# Mutating a nanobody against elongation factor Tu

The target was elongation factor Tu from Eubacteriales.

Target sequence: MSCLNKSDSQSQDKSSIYTVYIRDIFVIRNVGCIAAGVVEGADIRVGDDVDIIDAKGNRLQSKVMKIENPVEGSINIAPAGYAVGILLANINVGQLHSGDIITNEKK

Starting nanobody, numbered sequentially along the chain: EVQLVESGGGVVQPGRSLRLSCAASGFTISDYIMHWVRQAPGKGLEWIGNIFESGSTLYNPSLKSLVTISRDDSTNTLYLQMNSLRAEDTAIYYCARGSGDTLGLYIGDFDSWGKGTLVTVSS

A model of the two together, with the target as the first chain:
């Protein structure tokens, strides 16, 4: 098994995909919209571009601006299994609902 | 004056269940993220979980849903239900209020704590 290209340039490695099922959403005045949940799959990182997928499959695009974990506080990388609050860029609280999914999985 | 008063601790046998209460005064409990934290002898603080303003909960995954957090808004009281207690669950149990000035999730930013209630799991 040598230099075979196993994926095209548009393929996304499943081992790099994470999901955060949104358990709750809240707003902090002068900070923004925070989504809380547990990280599943791969590590989520500050600076990641993400989609938020609603129950109907509609996608909103956002960016991870901050991650907070109850034990470690503000962190740049949250591994799978971490409970986190995630500050999302350019999102109003009315655009998100509990049960929506944050993911880096491409459409 | 913000106060949190835990109760319901004591000596229990392994395998039993126990419900702890946290009576809140000086604020409306449903306006804040409320947390349970414990500290076993000789150990650091261990975050158990929280209940959000909405009533949704988030738990420390390492506790594997051995606990349930709830609250009664009519009595302004937070609860921790613990099942199938083991010797390693021996700890001082605290309720705490998340800061309204932060994300309210980080244990180092909690702005009010109870004095704790001791749970000892022993035969």
């Amino acid at each position: 098994m040598s230099c075979l290209n196993k994926s095209d340039s548009q393929s996304q490695d499943k081992s790099s995909i994470y999901t955060v099922y949104i358990r709750d959403i809240f707003v902090i005045r002068n900070v923004g919209c925070i989504a809380a949940g547990v990280v599943e799959g791969a590590d989520i990182r500050v600076g990641d571009d993400v989609d938020i997928i609603d129950a109907k499959g509609n996608r909103l695009q956002s960016k991870v601006m901050k991650i907070e974990n109850p034990v470690e506080g503000s962190i740049n990388i949250a591994p799978a299994g971490y409970a986190v609050g995630i500050l999302l860029a350019n999102i109003n609280v009315g655009q998100l609902h509990s049960g929506d999914i944050i993911t880096n999985e491409k459409k | 004056e913000v106060q949190l008063v835990e109760s319901g601790g004591g000596v229990v046998q392994p395998g039993r269940s126990l419900r702890l209460s946290c009576a809140a005064s000086g604020f409306t409990i449903s306006d804040y993220i409320m947390h349970w934290v414990r500290q076993a002898p000789g150990k650091g603080l261990e975050w158990i979980g929280n209940i959000f303003e909405s009533g949704s909960t988030l738990y420390n995954p390492s506790l594997k849903s051995l606990v349930t957090i709830s609250r009664d808004d009519s009595t302004n009281t937070l609860y921790l239900q613990m099942n199938s207690l083991r010797a390693e669950d021996t700890a001082i149990y605290y309720c705490a209020r998340g800061s309204g000035d932060t994300l309210g999730l980080y244990i180092g930013d909690f702005d009010s704590w109870g004095k704790g209630t001791l749970v000892t799991v022993s035969s």

All structures and binding effects described here were computed, not measured.

## The base of CDR3 and the CDR2 strand

The first mutant changed Gly100 to Arg in the nanobody's CDR3, where the glycine had no lasting contact with the target. Predicted binding was essentially unchanged. Arginine found no steady partner either, and the starting nanobody remained the template, the design on which each new mutant was built.

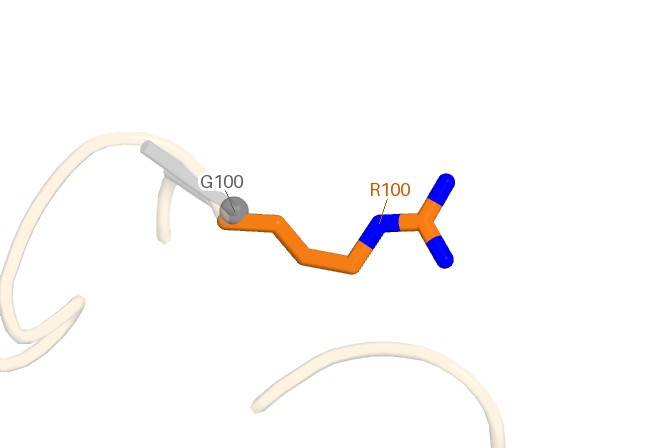
Gly100 to Arg, with no target residue near enough to draw; close-ups show old side chains in gray, new ones in orange and target residues in blue. Here and below, any dashes link polar atoms that lie close in one sampled model; the description keeps to bonds found in a majority of the models.

Leu58 to Phe enlarged a CDR2 residue that lay against the target's Gly37 and Ala83. This was predicted to impair binding severely. No reliable bound arrangement emerged, perhaps because a rigid ring could not fit where leucine sat close to the target's strands.

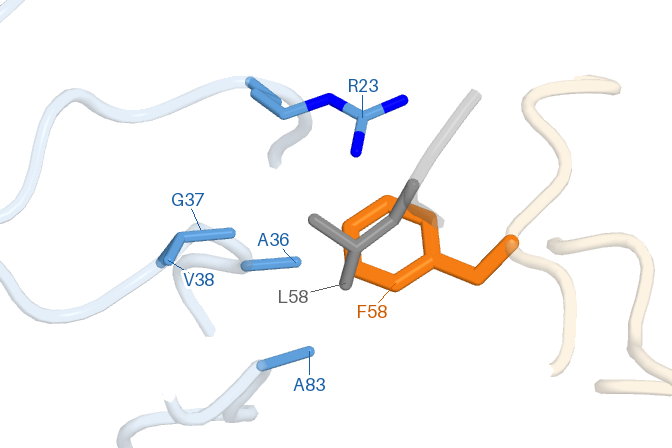
Leu58 to Phe, beside target residues Gly37, Val38 and Ala83.

Next door, Thr57 to Leu altered a residue whose backbone hydrogen-bonded to the target's Arg23. Modelled binding stayed about level, and the template was kept. Leucine only grazed that arginine, and the nanobody's Lys64 brought a like charge near it. The threonine side chain therefore seemed dispensable.

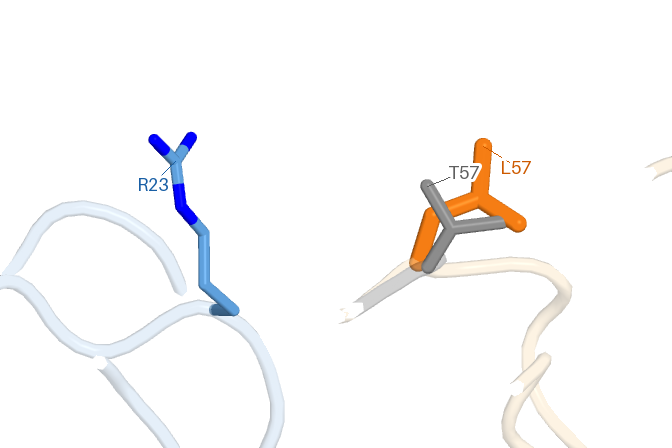
Thr57 to Leu, beside the target's Arg23.

## Around the target's Asp24 and Glu68

One mutant combined Ser54 to Asn, Thr57 to Asp and Asp109 to His. The first two residues had hydrogen-bonded to the target's Asp24 and Arg23, respectively, while the third sat near the like charge of its Glu68. The combination was predicted to impair binding greatly and gave no dependable complex. Any relief of repulsion may have been outweighed by disturbing CDR2, although the three effects could not be separated.

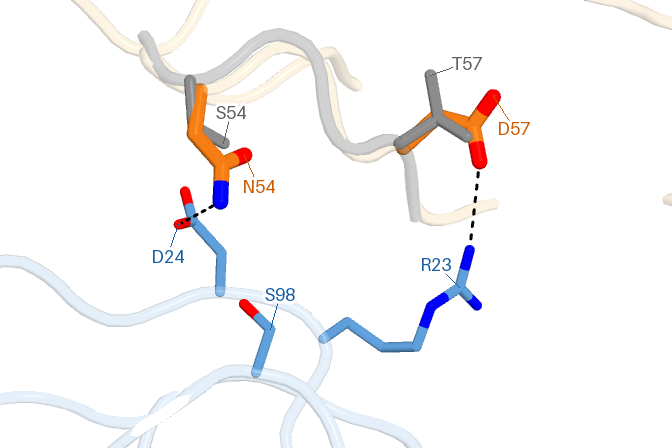
Ser54 to Asn and Thr57 to Asp, near target residues Arg23 and Asp24.

Tyr106 to Arg replaced a CDR3 ring resting on the target's Glu68, Val71, Glu72 and Gly73. Predicted binding fell sharply, and the nanobody could not be placed with confidence. Despite the nearby acids, a flexible positive side chain was apparently a poor substitute for a flat ring.

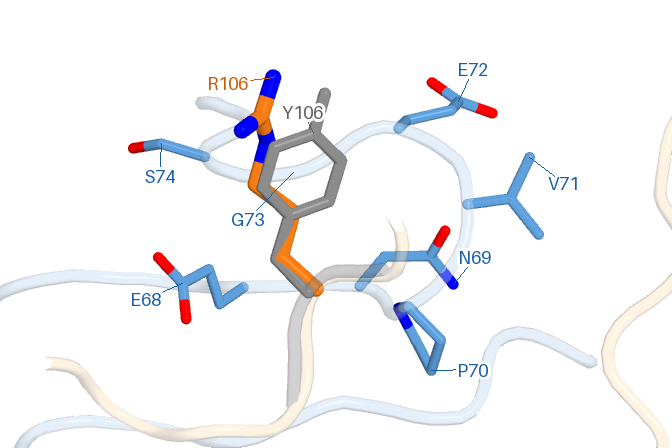
Tyr106 to Arg, along the target's Glu68 through Ser74.

In CDR2, Phe52 to Arg, Ser54 to Asp and Ser56 to Arg came together. The phenylalanine had covered the target's Asp24, Phe26 and Ala36, and the serines had bonded to its Asp24 and Arg23 backbone. These mutations were predicted to impair binding heavily, leaving no trustworthy contacts to inspect. Three new charges were probably hard to accommodate on a closely fitted, partly nonpolar patch.

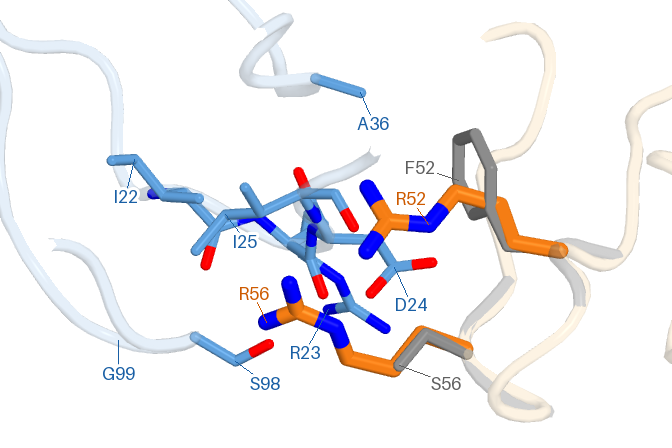
Phe52 to Arg and Ser56 to Arg, overlaid on the template's pose near target residues Arg23, Asp24 and Ala36.

Tyr59 to Phe and Leu105 to Thr accompanied Tyr106 to Phe, which removed the hydroxyl from the ring on the target's loop. Residue 59 had only brushed the target's Ala83, and residue 105 its Phe26, Glu68, Pro70 and Gly85. Computed binding was far poorer, with no convincing docked structure. Either lost hydroxyl, or the smaller side chain at 105, could have been responsible.

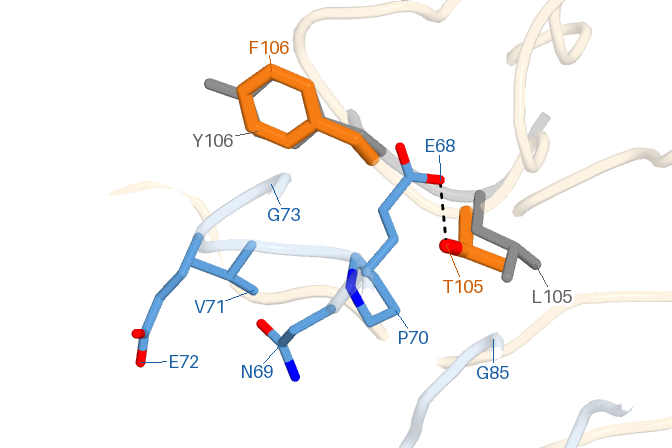
Tyr106 to Phe and Leu105 to Thr, near target residues Glu68, Pro70 and Val71.

## CDR3 on the Ile28 and Ile34 patch

Ser54 to Lys, Leu58 to Ser and Leu103 to Glu changed residues that met, in turn, the target's Asp24, its Gly37 and Ala83, and its Ile28, Ile34 and Glu68. The set was predicted to impair binding badly, and its bound geometry was uncertain. Making both leucines polar likely sacrificed hydrophobic packing, and the new glutamate may also have repelled the target's Glu68.

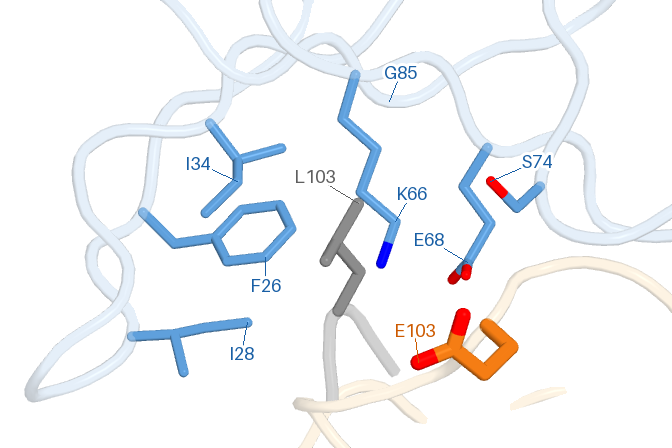
Leu103 to Glu, overlaid on the template's pose near target residues Ile28, Ile34 and Glu68.

Leu103 to Tyr, made alone, put a ring in place of the leucine touching the target's Ile28, Ile34 and Glu68. It was predicted to improve binding, and this mutant became the template. Tyrosine kept those contacts and also reached the target's Lys66 and Gly85, suggesting that its broader surface covered the patch more fully.

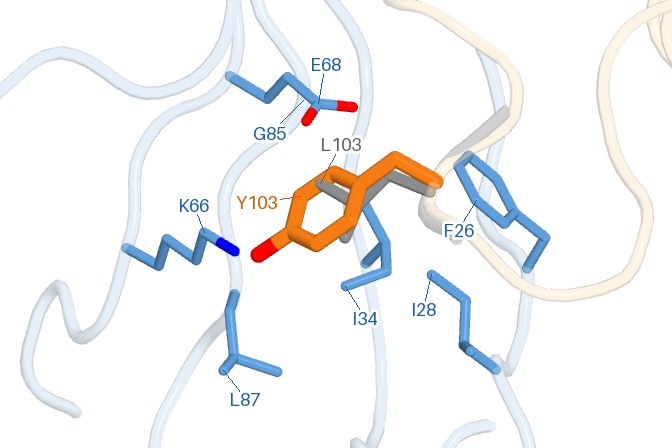
Leu103 to Tyr, among target residues Ile28, Ile34, Lys66, Glu68 and Gly85.

Thr102 to Ser, Tyr103 to Phe and Tyr106 to His followed. The threonine had skimmed the target's Ile28, while the tyrosines covered the isoleucine patch and the loop around its Val71. Together they were predicted to improve binding, and all three mutations entered the template.

The nanobody's Phe103 kept the tyrosine's contacts, so that packing did not appear to need a hydroxyl. Its His106 lay against the target's Val71 and Gly73 and hydrogen-bonded to the valine's backbone. Elsewhere, its Ser56 gained a bond to the target's Asp24, while its Leu105 lost packing against the target's Phe26. The new hydrogen bonds plausibly helped, but no single mutation could be credited.

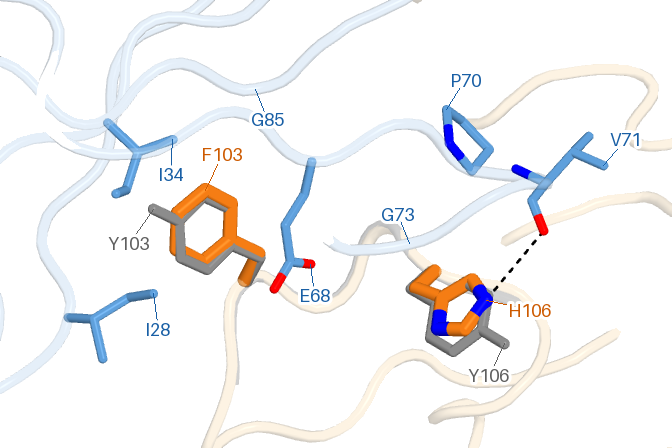
Tyr103 to Phe and Tyr106 to His, with target residues Ile34, Glu68, Val71 and Gly73.

## Rings and hydrogen bonds across the CDRs

The next mutant carried Phe52 to His, Thr57 to Trp and His106 to Ile. The old residues had, respectively, packed around the target's Phe26, bonded to its Arg23 and bonded to its Val71 backbone. A large loss of binding was predicted, without a credible complex. Isoleucine cannot make histidine's side-chain hydrogen bond, though added polarity at 52 or bulk at 57 might have mattered as much.

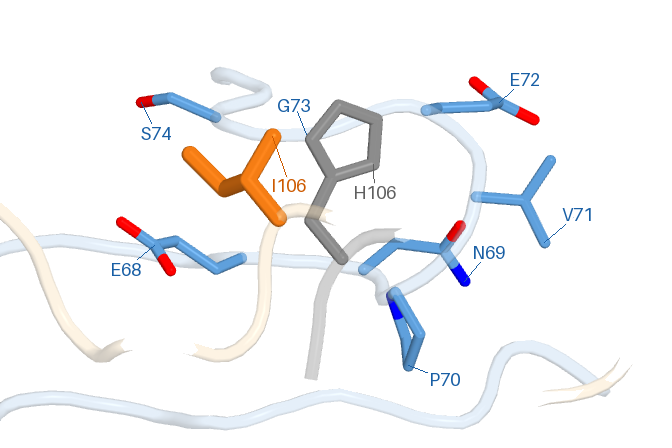
His106 to Ile, along the target's Glu68 through Ser74.

Phe103 to Leu restored the original residue where the ring touched the target's Ile28, Ile34, Lys66, Glu68 and Gly85. This alone was predicted to impair binding strongly. Leucine kept all those partners except Gly85, and the nanobody's Ser56 lost its bond to the target's Asp24. The ring seemed to fill the site better in this version of CDR3, although such modest contact changes hardly explained the size of the drop.

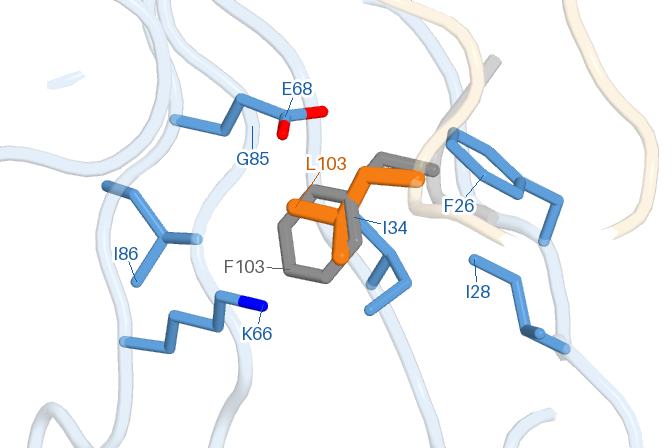
Phe103 to Leu, among target residues Ile28, Ile34, Lys66 and Gly85.

Phe103 to Leu was then joined by Ser54 to Thr, at the bond to the target's Asp24, and Tyr59 to Arg, at a glancing contact with its Val38 and Ala83. Modelled binding was again much weaker. Threonine kept the bond, arginine had no stable partner, and leucine missed the target's Lys66 and Gly85. Extra packing by the nanobody's Pro61 and a backbone bond from its Leu105 to the target's Glu68 apparently did not compensate.

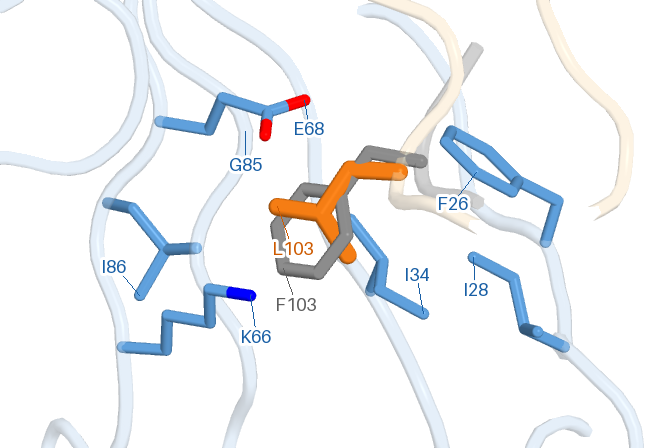
Phe103 to Leu in the triple mutant, near target residues Ile28, Ile34 and Glu68.

Ile33 to Ala, Ser56 to Lys and His106 to Val spanned all three CDRs. The isoleucine had leaned on the target's Phe26, the serine had bonded to its Arg23 and Asp24, and the histidine to its Val71. The trio was predicted to impair binding substantially. Alanine lost contact, lysine lay against the target's Ser98, and valine touched its Glu68 and Gly73 without a hydrogen bond. The losses probably outweighed new packing by the nanobody's Leu105 on the target's Pro70 and Val84.

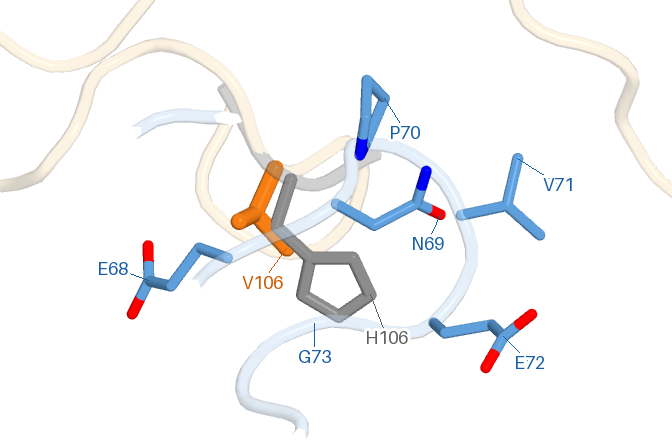
His106 to Val, beside target residues Glu68, Val71 and Gly73.

## Position 103 and its neighbours

Glu53 to Ile, Ser102 to Gly and Phe103 to Leu were made together. The glutamate had no persistent target contact, the serine lightly touched the target's Ile28, and the ring covered the isoleucine patch. This mutant was predicted to improve binding and became the template.

Leucine now sat differently, against the target's Ile34, Lys66, Ile67, Glu68 and Leu87. The backbone of nanobody residues 103 through 106 hydrogen-bonded to that Glu68, while the nanobody's Ile53 made no steady contact. Glycine permits backbone angles that other residues resist, so it may have let CDR3 curl around the carboxylate and reseat the leucine. That would explain why leucine fared differently here, but the glycine was never tested alone.

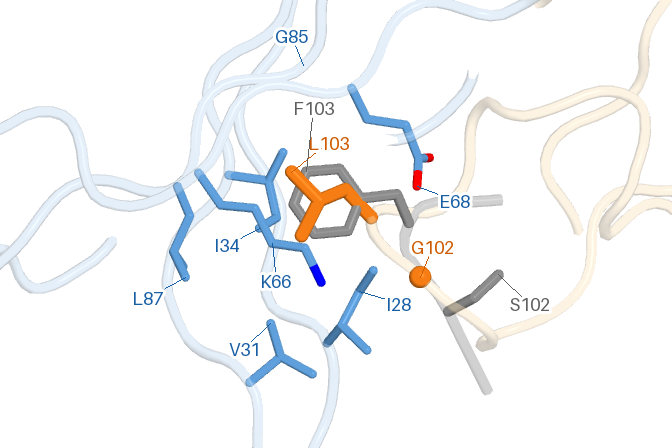
Phe103 to Leu and Ser102 to Gly, with target residues Val31, Ile34, Glu68 and Leu87.

Phe52 to Leu, Ser56 to Ala and Leu103 to Phe altered the ring on the target's Phe26, the hydroxyl bonded to its Arg23 backbone, and the reseated leucine. They were predicted to impair binding markedly. Residue 52 no longer reached the target's Phe26, and alanine merely rested on its Arg23. The ring at 103 resumed its earlier contacts, while the nanobody's Gly104 and Leu105 lost their bonds to the target's Glu68. Despite new hydrogen bonds in CDR2, both loops may have fitted less well.

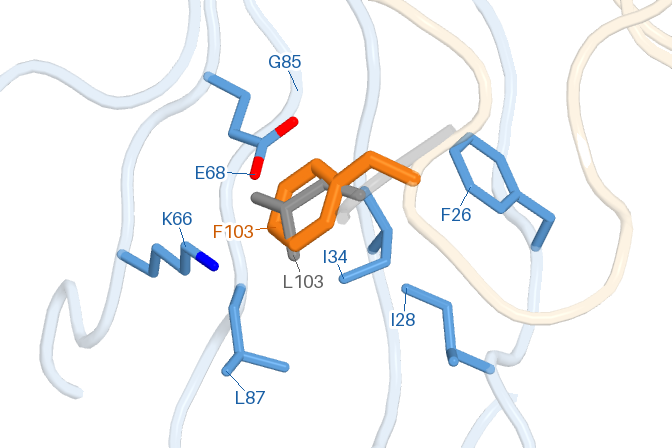
Leu103 to Phe, among target residues Ile28, Ile34, Glu68 and Leu87.

## The interface as a whole

The best design carried Glu53 to Ile, Thr102 to Gly and Tyr106 to His, with position 103 back at leucine. Its interface was modelled confidently, and it was predicted to bind far better than the starting nanobody.

Final sequence: EVQLVESGGGVVQPGRSLRLSCAASGFTISDYIMHWVRQAPGKGLEWIGNIFISGSTLYNPSLKSLVTISRDDSTNTLYLQMNSLRAEDTAIYYCARGSGDGLGLHIGDFDSWGKGTLVTVSS

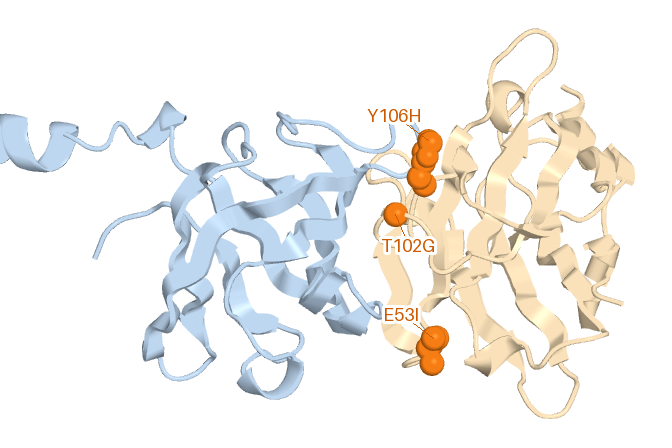
The final complex, with the target pale blue, the nanobody pale orange and side chains that differ from the start as orange spheres.

On the target's strands, the predictions favored keeping the nanobody's hydrophobic Ile33 and Phe52 against the target's Phe26, and leucine rather than phenylalanine at 58. Small hydroxyl side chains at 54 and 56 suited the target's Asp24 and Arg23. The nanobody's Trp47, Pro61 and Ile107 also made contacts but were never varied.

In CDR3, the predictions favored a hydrophobic residue at 103: aromatic in the earlier templates, or leucine alongside Gly102 and Ile53, with the backbone bonding to the target's Glu68. At 106, they favored a ring able to hydrogen-bond, with histidine in the best design. The changes to avoid were Phe58, Arg106 and, on evidence from combined mutations only, new charges at 52, 54, 56 or 103.